Designing a minibinder against a Pedobacter DUF4253 protein

The surface covered by this binder was a stretch of beta strands and their adjoining loops on a DUF4253 domain-containing protein from Pedobacter. Aromatic side chains lay near its middle, with charged and polar ones around them. The binder, a helical protein of 94 residues, met this surface mostly through its first helix.

Target sequence, possibly one domain of the full protein: MNIKKIVYNDYENFNGESFLELEQALDLFQKLNWQKGTFLYFDVNPTETFQIFYQEEGLYLIEIANDSDDMIYLQKFAKEEEIQNLIQYYFEHQVVLNDGFYPVPIETKTLSDVIRETN

Starting binder sequence: MSDEKRSLVRYIRNLLRGNNEVVDDVKEKMKAGGAYSEEQNRLLDEFLEEFSELAEETREMLKNAEDATVEELREMIRRLKEAFGKVKEILKLN

Computed backbone of the complex, before any changes:
């Protein structure tokens, strides 16, 4: 049985943590009330999380956060379909693909800052 | 750090980030003007000052998470959720 620990909060109907299979996790992602402040994350391993935050309609901020001291997190703006594919890949392969993620020093910069500086 | 504490710290970090998103939106709307009544603006000013202190306290706790007890971490969660509820009530006074 392939289950993952998922933590979520939409400030309305869905708050807590669950151990879910792929289809349940995808259903939960669809059911959350995505608004400013809403989040969902997976505990990938003891030092790493895969996190999803609302950015604006149709767009999410996704993040791979490592419990290191440097406070540099990998971040990317992503649409729903990409996130569903990453979740599916994570359940199937036990890793989160980080293609196109930017290293963001989150204490001093935003992802938008880093993208602007890079491009 | 125990698995329980690690989970609570992660949850607190995300609650703080979520609350900051809401607070930033409120600040932008207050600056633009016209979004809130005079009573709402007064209550929001008080809330923002209180939340600023809570947010700083939360950031300090996260930097020193190994020193926090499980009880202290759960209390911070309660306070962060209470803060979100408070701002939601103020915004309801339309």
């Amino acid at each position: 049985m392939n289950i993952k620990k998922i933590v979520y909060n939409d400030y309305e109907n869905f708050n807590g943590e669950s151990f879910l299979e792929l289809e349940q996790a995808l259903d939960l992602f669809q059911k959350l009330n995505w608004q400013k402040g809403t989040f969902l994350y997976f505990d990938v391993n003891p030092t790493e999380t895969f996190q999803i935050f609302y950015q604006e309609e149709g767009l999410y901020l996704i993040e791979i956060a490592n419990d290191s001291d440097d406070m540099i997190y990998l971040q990317k703006f992503a649409k729903e379909e990409e996130i569903q594919n990453l979740i599916q890949y994570y359940f199937e392969h036990q890793v989160v693909l980080n293609d196109g993620f930017y290293p963001v020093p989150i204490e001093t910069k935003t992802l938008s800052d880093v993208i602007r500086e890079t491009n | 750090m125990s698995d329980e504490k690690r989970s609570l710290v992660r949850y607190i970090r995300n609650l703080l980030r979520g609350n900051n998103e809401v607070v930033d939106d409120v600040k932008e709307k207050m600056k633009a003007g016209g979004a809130y009544s005079e009573e709402q603006n007064r209550l929001l000013d008080e809330f923002l000052e209180e939340f600023s202190e809570l947010a700083e306290e939360t950031r300090e706790m996260l930097k020193n998470a190994e020193d926090a007890t499980v009880e202290e971490l759960r209390e911070m969660i309660r306070r962060l959720k209470e803060a979100f509820g408070k701002v939601k009530e103020i915004l309801k006074l339309n």

All structures and outcomes here were computed, with each edit judged by comparing predicted interfaces, and nothing was measured. Every step made one edit to the current lead, meaning the best design up to that point.

Step 1. Changing S to D at position 7 was predicted to stabilize the complex. The serine, on the binder's first helix, had made a hydrogen bond to the target's K5, and aspartate turned this into a salt bridge. The new carboxylate also sat near the target's like-charged D43, and the binder's R10 lost its salt bridge to the target's D67. A better pairing with K5 seemed to outweigh both costs, and this design became the current lead.

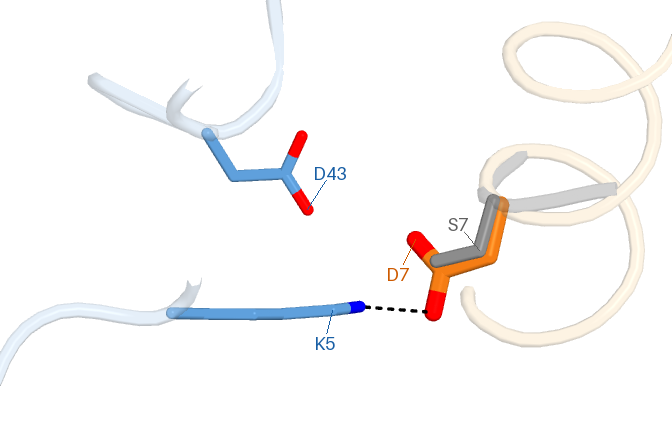
S to D at position 7 beside the target's K5 and D43, with the old side chain gray, the new one orange and target residues blue. The close-ups each come from a single predicted structure, whose polar contacts are dashed; the text counts only contacts that most of the models share.

Step 2. Next came N to A at position 14, which came out ahead in the prediction. Asparagine, midway along the first helix, had rested against the target's F39, Y41 and F53 and hydrogen-bonded to its Q51. Alanine touched only F39 and Y41. Elsewhere, the binder's R10 regained the target's D67, while its L15 lost touch with the target's Y11. A small nonpolar group may suit these rings better than an amide, and alanine also favors a helix. The edit was carried forward.

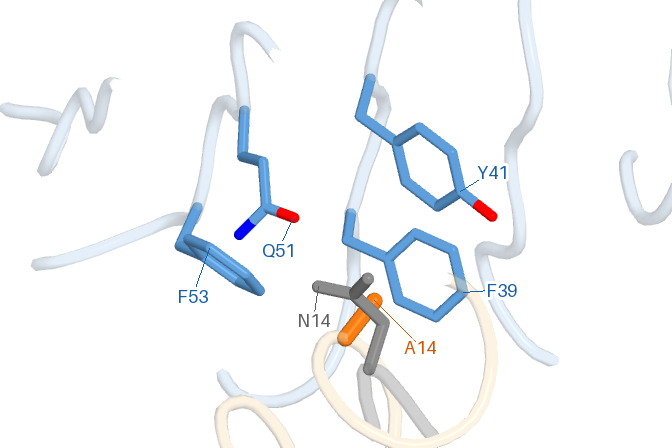
N to A at position 14, with the target's F39, Y41, Q51 and F53.

Step 3. An edit of A to V at position 14 left the prediction about level. Valine kept the target's F39 and Y41 and extended to Q51 and F53, but the binder's Y11 lost a backbone hydrogen bond with the target's Y41. The site evidently had room for a slightly larger nonpolar group without rewarding it, so alanine stayed.

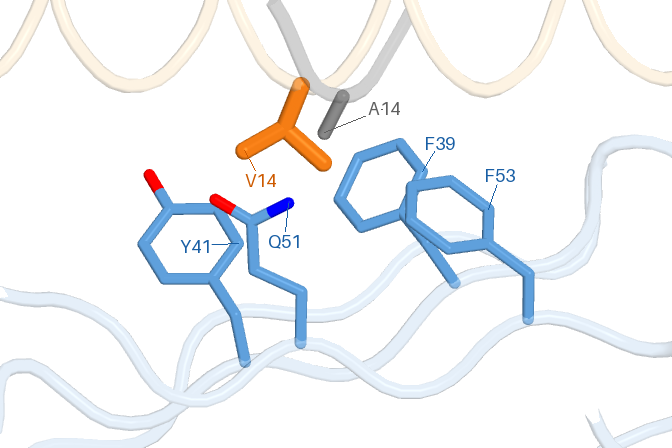
A to V at position 14, among the target's F39, Y41, Q51 and F53.

Step 4. On the third helix, K to T at position 88 was expected neither to help nor to hurt. Lysine had formed a hydrogen bond with Q35 in a target loop, whereas the shorter threonine found no lasting partner. That bond seemed to be worth little, as is common for exposed polar contacts that compete with water. The current lead was unchanged.

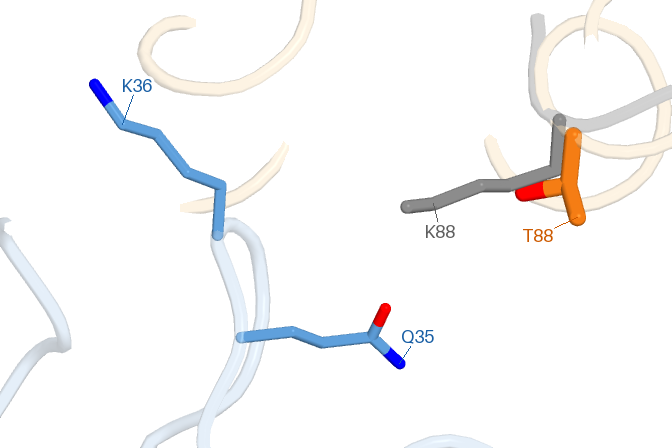
K to T at position 88, near the target's Q35 and K36.

Step 5. Changing K to L at position 88 came out behind in the prediction. Leucine also gave up the bond to the target's Q35 and made no consistent contact of its own. Threonine had lost the same bond harmlessly, so the contacts did not explain the difference. A large greasy side chain may simply have been a poor fit here. Lysine was kept.

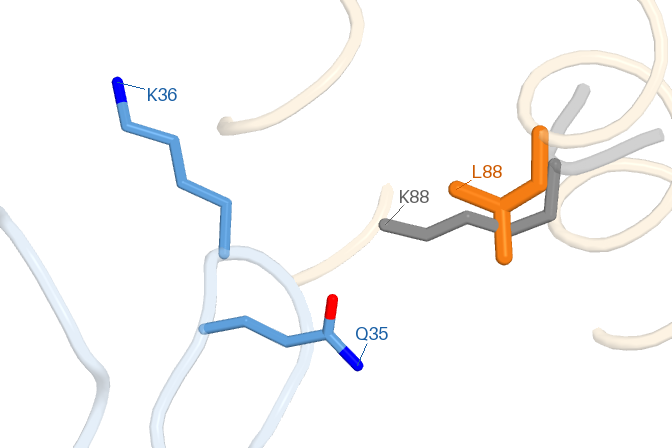
K to L at position 88, with the target's Q35 and K36.

Step 6. The edit of A to E at position 14 was predicted to destabilize the complex severely. Glutamate lay against the target's F39, Y41 and Q51 and hydrogen-bonded to Q51, but it brought a negative charge close to the target's E63. The binder's R10 lost its contacts with the target's Y41 and D67, and the binder's Y11 lost a hydrogen bond to the target's N15. An acid crowded between rings and another acid was the likely problem, and the edit was dropped.

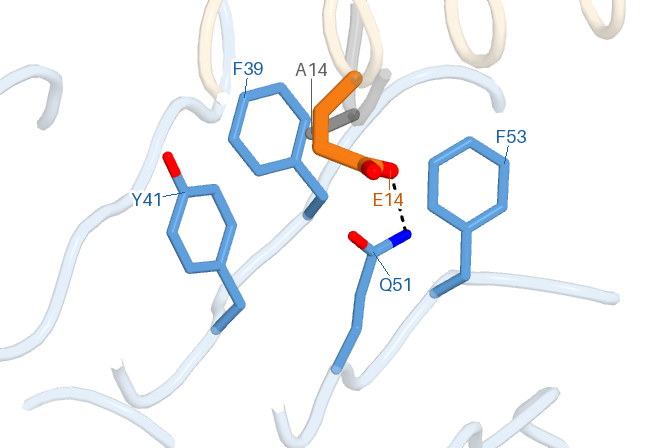
A to E at position 14, alongside the target's F39, Y41, Q51 and F53.

Step 7. With D to A at position 25, the prediction hardly moved. Aspartate, farther along the first helix, had only grazed the target's K36, and alanine settled against that lysine. Although the original pair had opposite charges, no salt bridge had formed, which may be why the acid was not missed. The current lead stood.

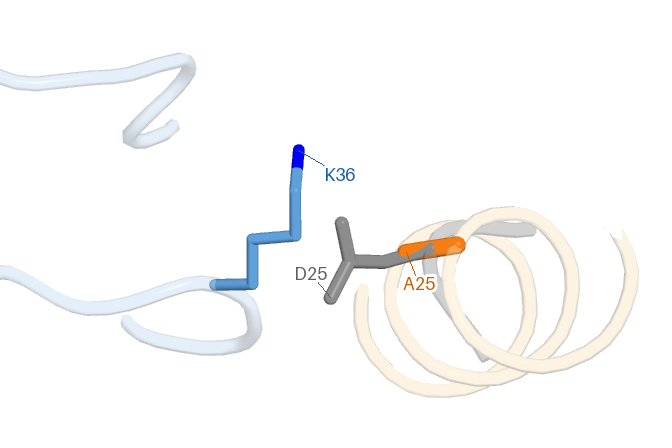
D to A at position 25, next to the target's K36.

Step 8. Changing Y to L at position 11 was expected to hurt. The binder's tyrosine, on the first helix, had covered the target's V7 and F39 and hydrogen-bonded to its N15. Leucine retained F39 and the backbone hydrogen bond with the target's Y41, but reached neither V7 nor N15. Tyrosine's broad ring and polar tip both looked useful, though this edit could not separate their contributions. Tyrosine remained.

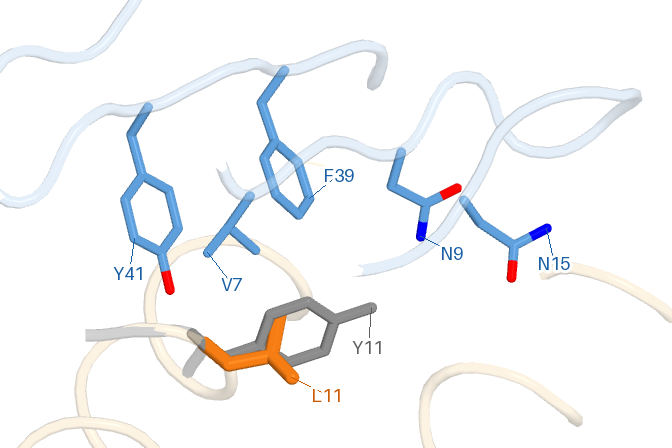
Y to L at position 11, with the target's V7, N9, N15, F39 and Y41.

Step 9. An edit of R to K at position 10 came out ahead in the prediction. Arginine, on the first helix, had lain along the target's Y41 and T49, formed salt bridges with D43 and D67, and hydrogen-bonded to the backbone of N45 and P46. Lysine kept all of this except D67 and also packed against D43. The binder's R6 took over the bridge to D67 and leaned on P46, while its R13 gained contact with the target's A65. The slimmer lysine may have fitted the site better and let its neighbors settle. This became the current lead.

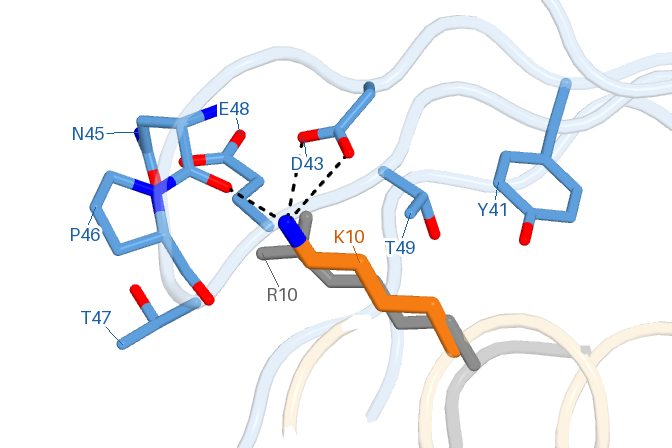
R to K at position 10, with target residues including Y41, D43, N45, P46 and T49.

Step 10. Changing D to E at position 25 made no appreciable difference to the prediction. The longer acid rested against the target's K36, which aspartate had only brushed, yet it still formed no salt bridge. Together with the alanine result, this suggested that position 25 contributed little. Aspartate stayed.

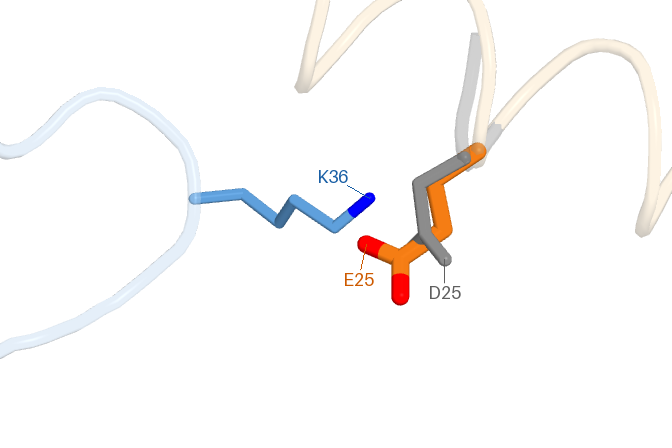
D to E at position 25, beside the target's K36.

Step 11. The edit of K to A at position 88 was predicted to leave the complex about as stable as before. Alanine lost the hydrogen bond to the target's Q35 and put nothing in its place. This echoed threonine and supported the idea that leucine's penalty came from something other than the missing bond. The current lead kept its lysine.

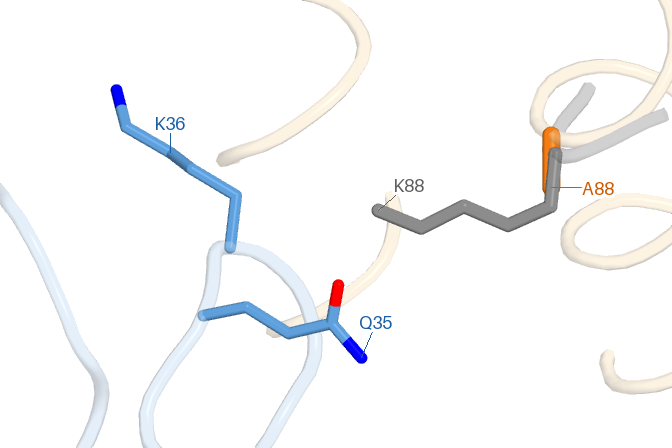
K to A at position 88, near the target's Q35 and K36.

Step 12. With R to W at position 17, the design came out far behind in the prediction. Arginine, on the first helix, had both lain against the target's F53 and formed a salt bridge with its E63. Tryptophan touched F53 and L61 but could not pair with the acid. The binder's R13 took up E63 instead and lost its contacts with the target's A65 and N66. The added nonpolar surface apparently could not repay the lost charge and this rearrangement, so arginine was retained.

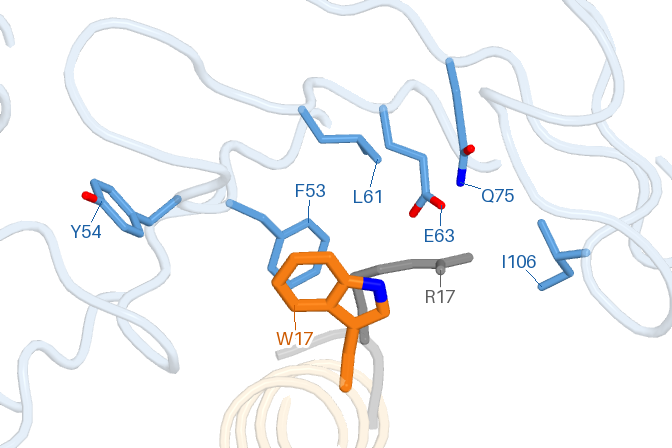
R to W at position 17, with target residues including F53, L61 and E63.

Step 13. Changing K to Q at position 10 was expected to hurt a great deal. Glutamine still lay along the target's Y41 and T49, but the salt bridge to D43 and the hydrogen bonds to the backbone of N45 and P46 were gone. The binder's R6 and R13 lost contacts too. A neutral amide seemed unable to replace a positive tip among these oxygen atoms, and lysine stayed.

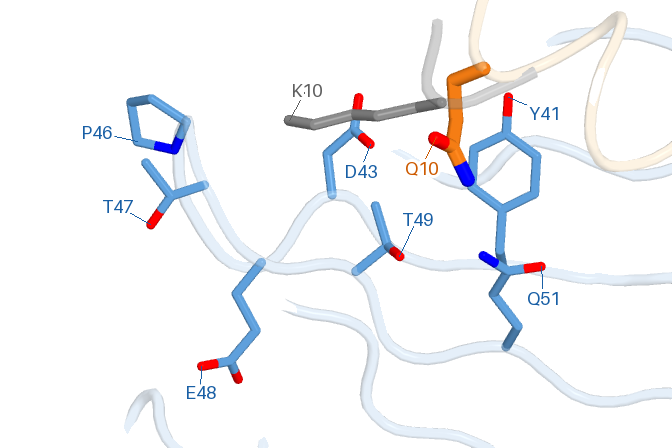
K to Q at position 10, with target residues including Y41, D43, P46 and T49.

Step 14. An edit of K to M at position 10 was predicted to destabilize the complex sharply. Methionine resembles lysine's flexible stem, and it preserved the packing against the target's Y41 and T49. It had nothing to offer D43 or the backbone of N45 and P46, and the binder's R13 again came away from the target's A65 and N66. With both uncharged replacements faring so poorly, the positive charge looked central. The edit was discarded.

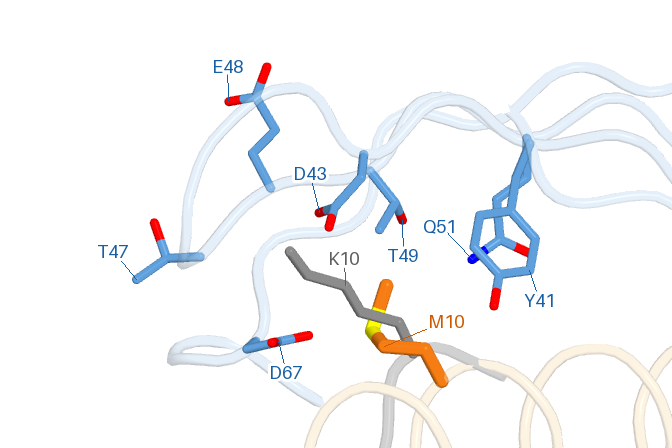
K to M at position 10, with target residues including Y41, D43, T49 and D67.

Step 15. The edit of D to L at position 7 came out a long way behind in the prediction. The salt bridge to the target's K5 vanished, and leucine only skimmed K5, Y41 and D43. The binder's K10 also shifted, losing the target's T49 and trading its backbone partner P46 for E48. A greasy group probably suited this charged patch poorly and disturbed the lysine one helical turn away. Aspartate was kept.

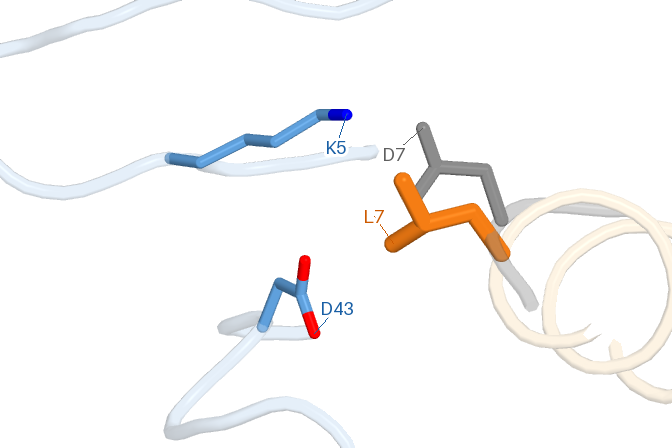
D to L at position 7, with the target's K5 and D43.

Step 16. Changing D to N at position 7 gave a predicted tie. Asparagine replaced the salt bridge to the target's K5 with a hydrogen bond and removed the like charge beside its D43, effects that may have canceled. A negative charge was therefore not essential. Both residues may simply present an oxygen to K5 better than the shorter serine did. The current lead did not change.

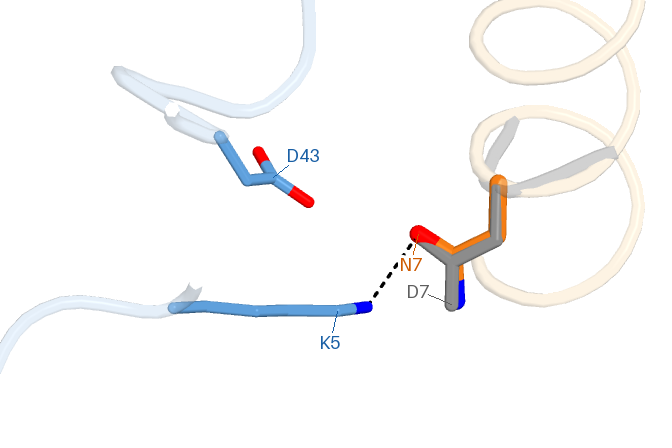
D to N at position 7, beside the target's K5 and D43.

Step 17. An edit of V to M at position 22 was expected to have little effect either way. Valine, on the first helix, had rested against the target's K36, and methionine did the same. Its extra length found no new partner along this loop, so valine stayed.

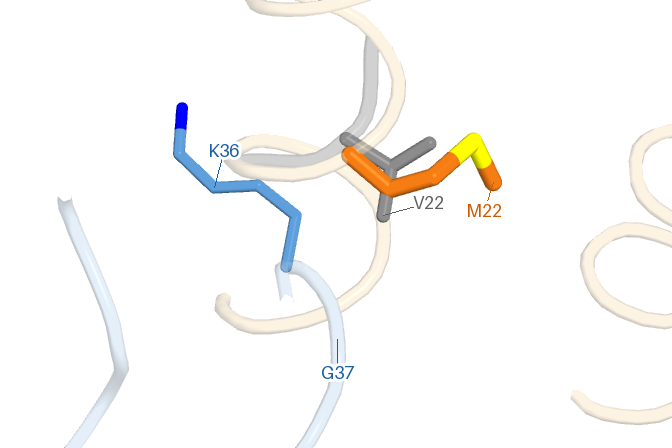
V to M at position 22, near the target's K36 and G37.

Step 18. With F to Y at position 84, the design came out even in the prediction. Both rings reached from the binder's third helix to the target's Y11, and the added hydroxyl made no hydrogen bond to the target. The ring seemed to account for the contact in either case, and phenylalanine was retained.

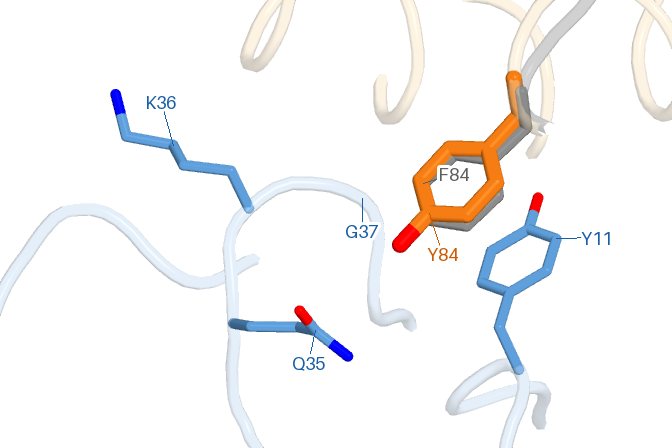
F to Y at position 84, with the target's Y11, Q35, K36 and G37.

The best design overall was the one from step 9, which carried S to D at position 7, N to A at position 14 and R to K at position 10. It came out far ahead of the starting binder in the prediction, and its interface was modelled with confidence.

Final binder sequence: MSDEKRDLVKYIRALLRGNNEVVDDVKEKMKAGGAYSEEQNRLLDEFLEEFSELAEETREMLKNAEDATVEELREMIRRLKEAFGKVKEILKLN

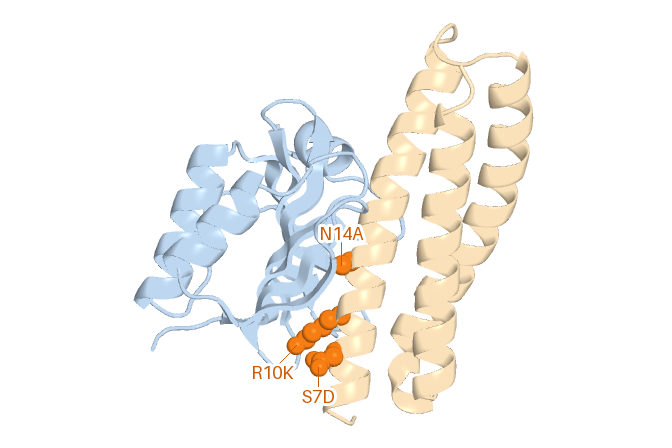
The whole final complex, with the target pale blue, the binder pale orange and the side chains that differ from the start as orange spheres.

On this target, the predictions favored an interface carried by one face of the first helix, at binder positions 7, 10, 11, 14 and 17. Position 7 did best with aspartate or asparagine facing the target's K5. Position 10 needed a positive charge for the target's D43 and the neighboring backbone, with lysine preferred to arginine. Tyrosine at position 11 spanned the target's V7, F39 and N15. Position 14 favored a small nonpolar residue, alanine or valine, against the target's F39 and Y41, and arginine at position 17 served both the target's F53 and its E63.

Around that core, the binder's R6 and R13 paired with the target's D67, and its R59 and K63 on the second helix met the target's M71 and E107, although none of these was edited. Binder positions 22, 25 and 84 tolerated the edits tried, and position 88 accepted threonine or alanine.

The predictions argued most strongly against an uncharged residue at position 10, an acid at 14, leucine at 7 and tryptophan at 17, and less strongly against leucine at 11 or 88. They favored matching each side chain to its patch: positive tips for the target's acids, a polar partner for its K5, and ring or small nonpolar surfaces over its aromatic center.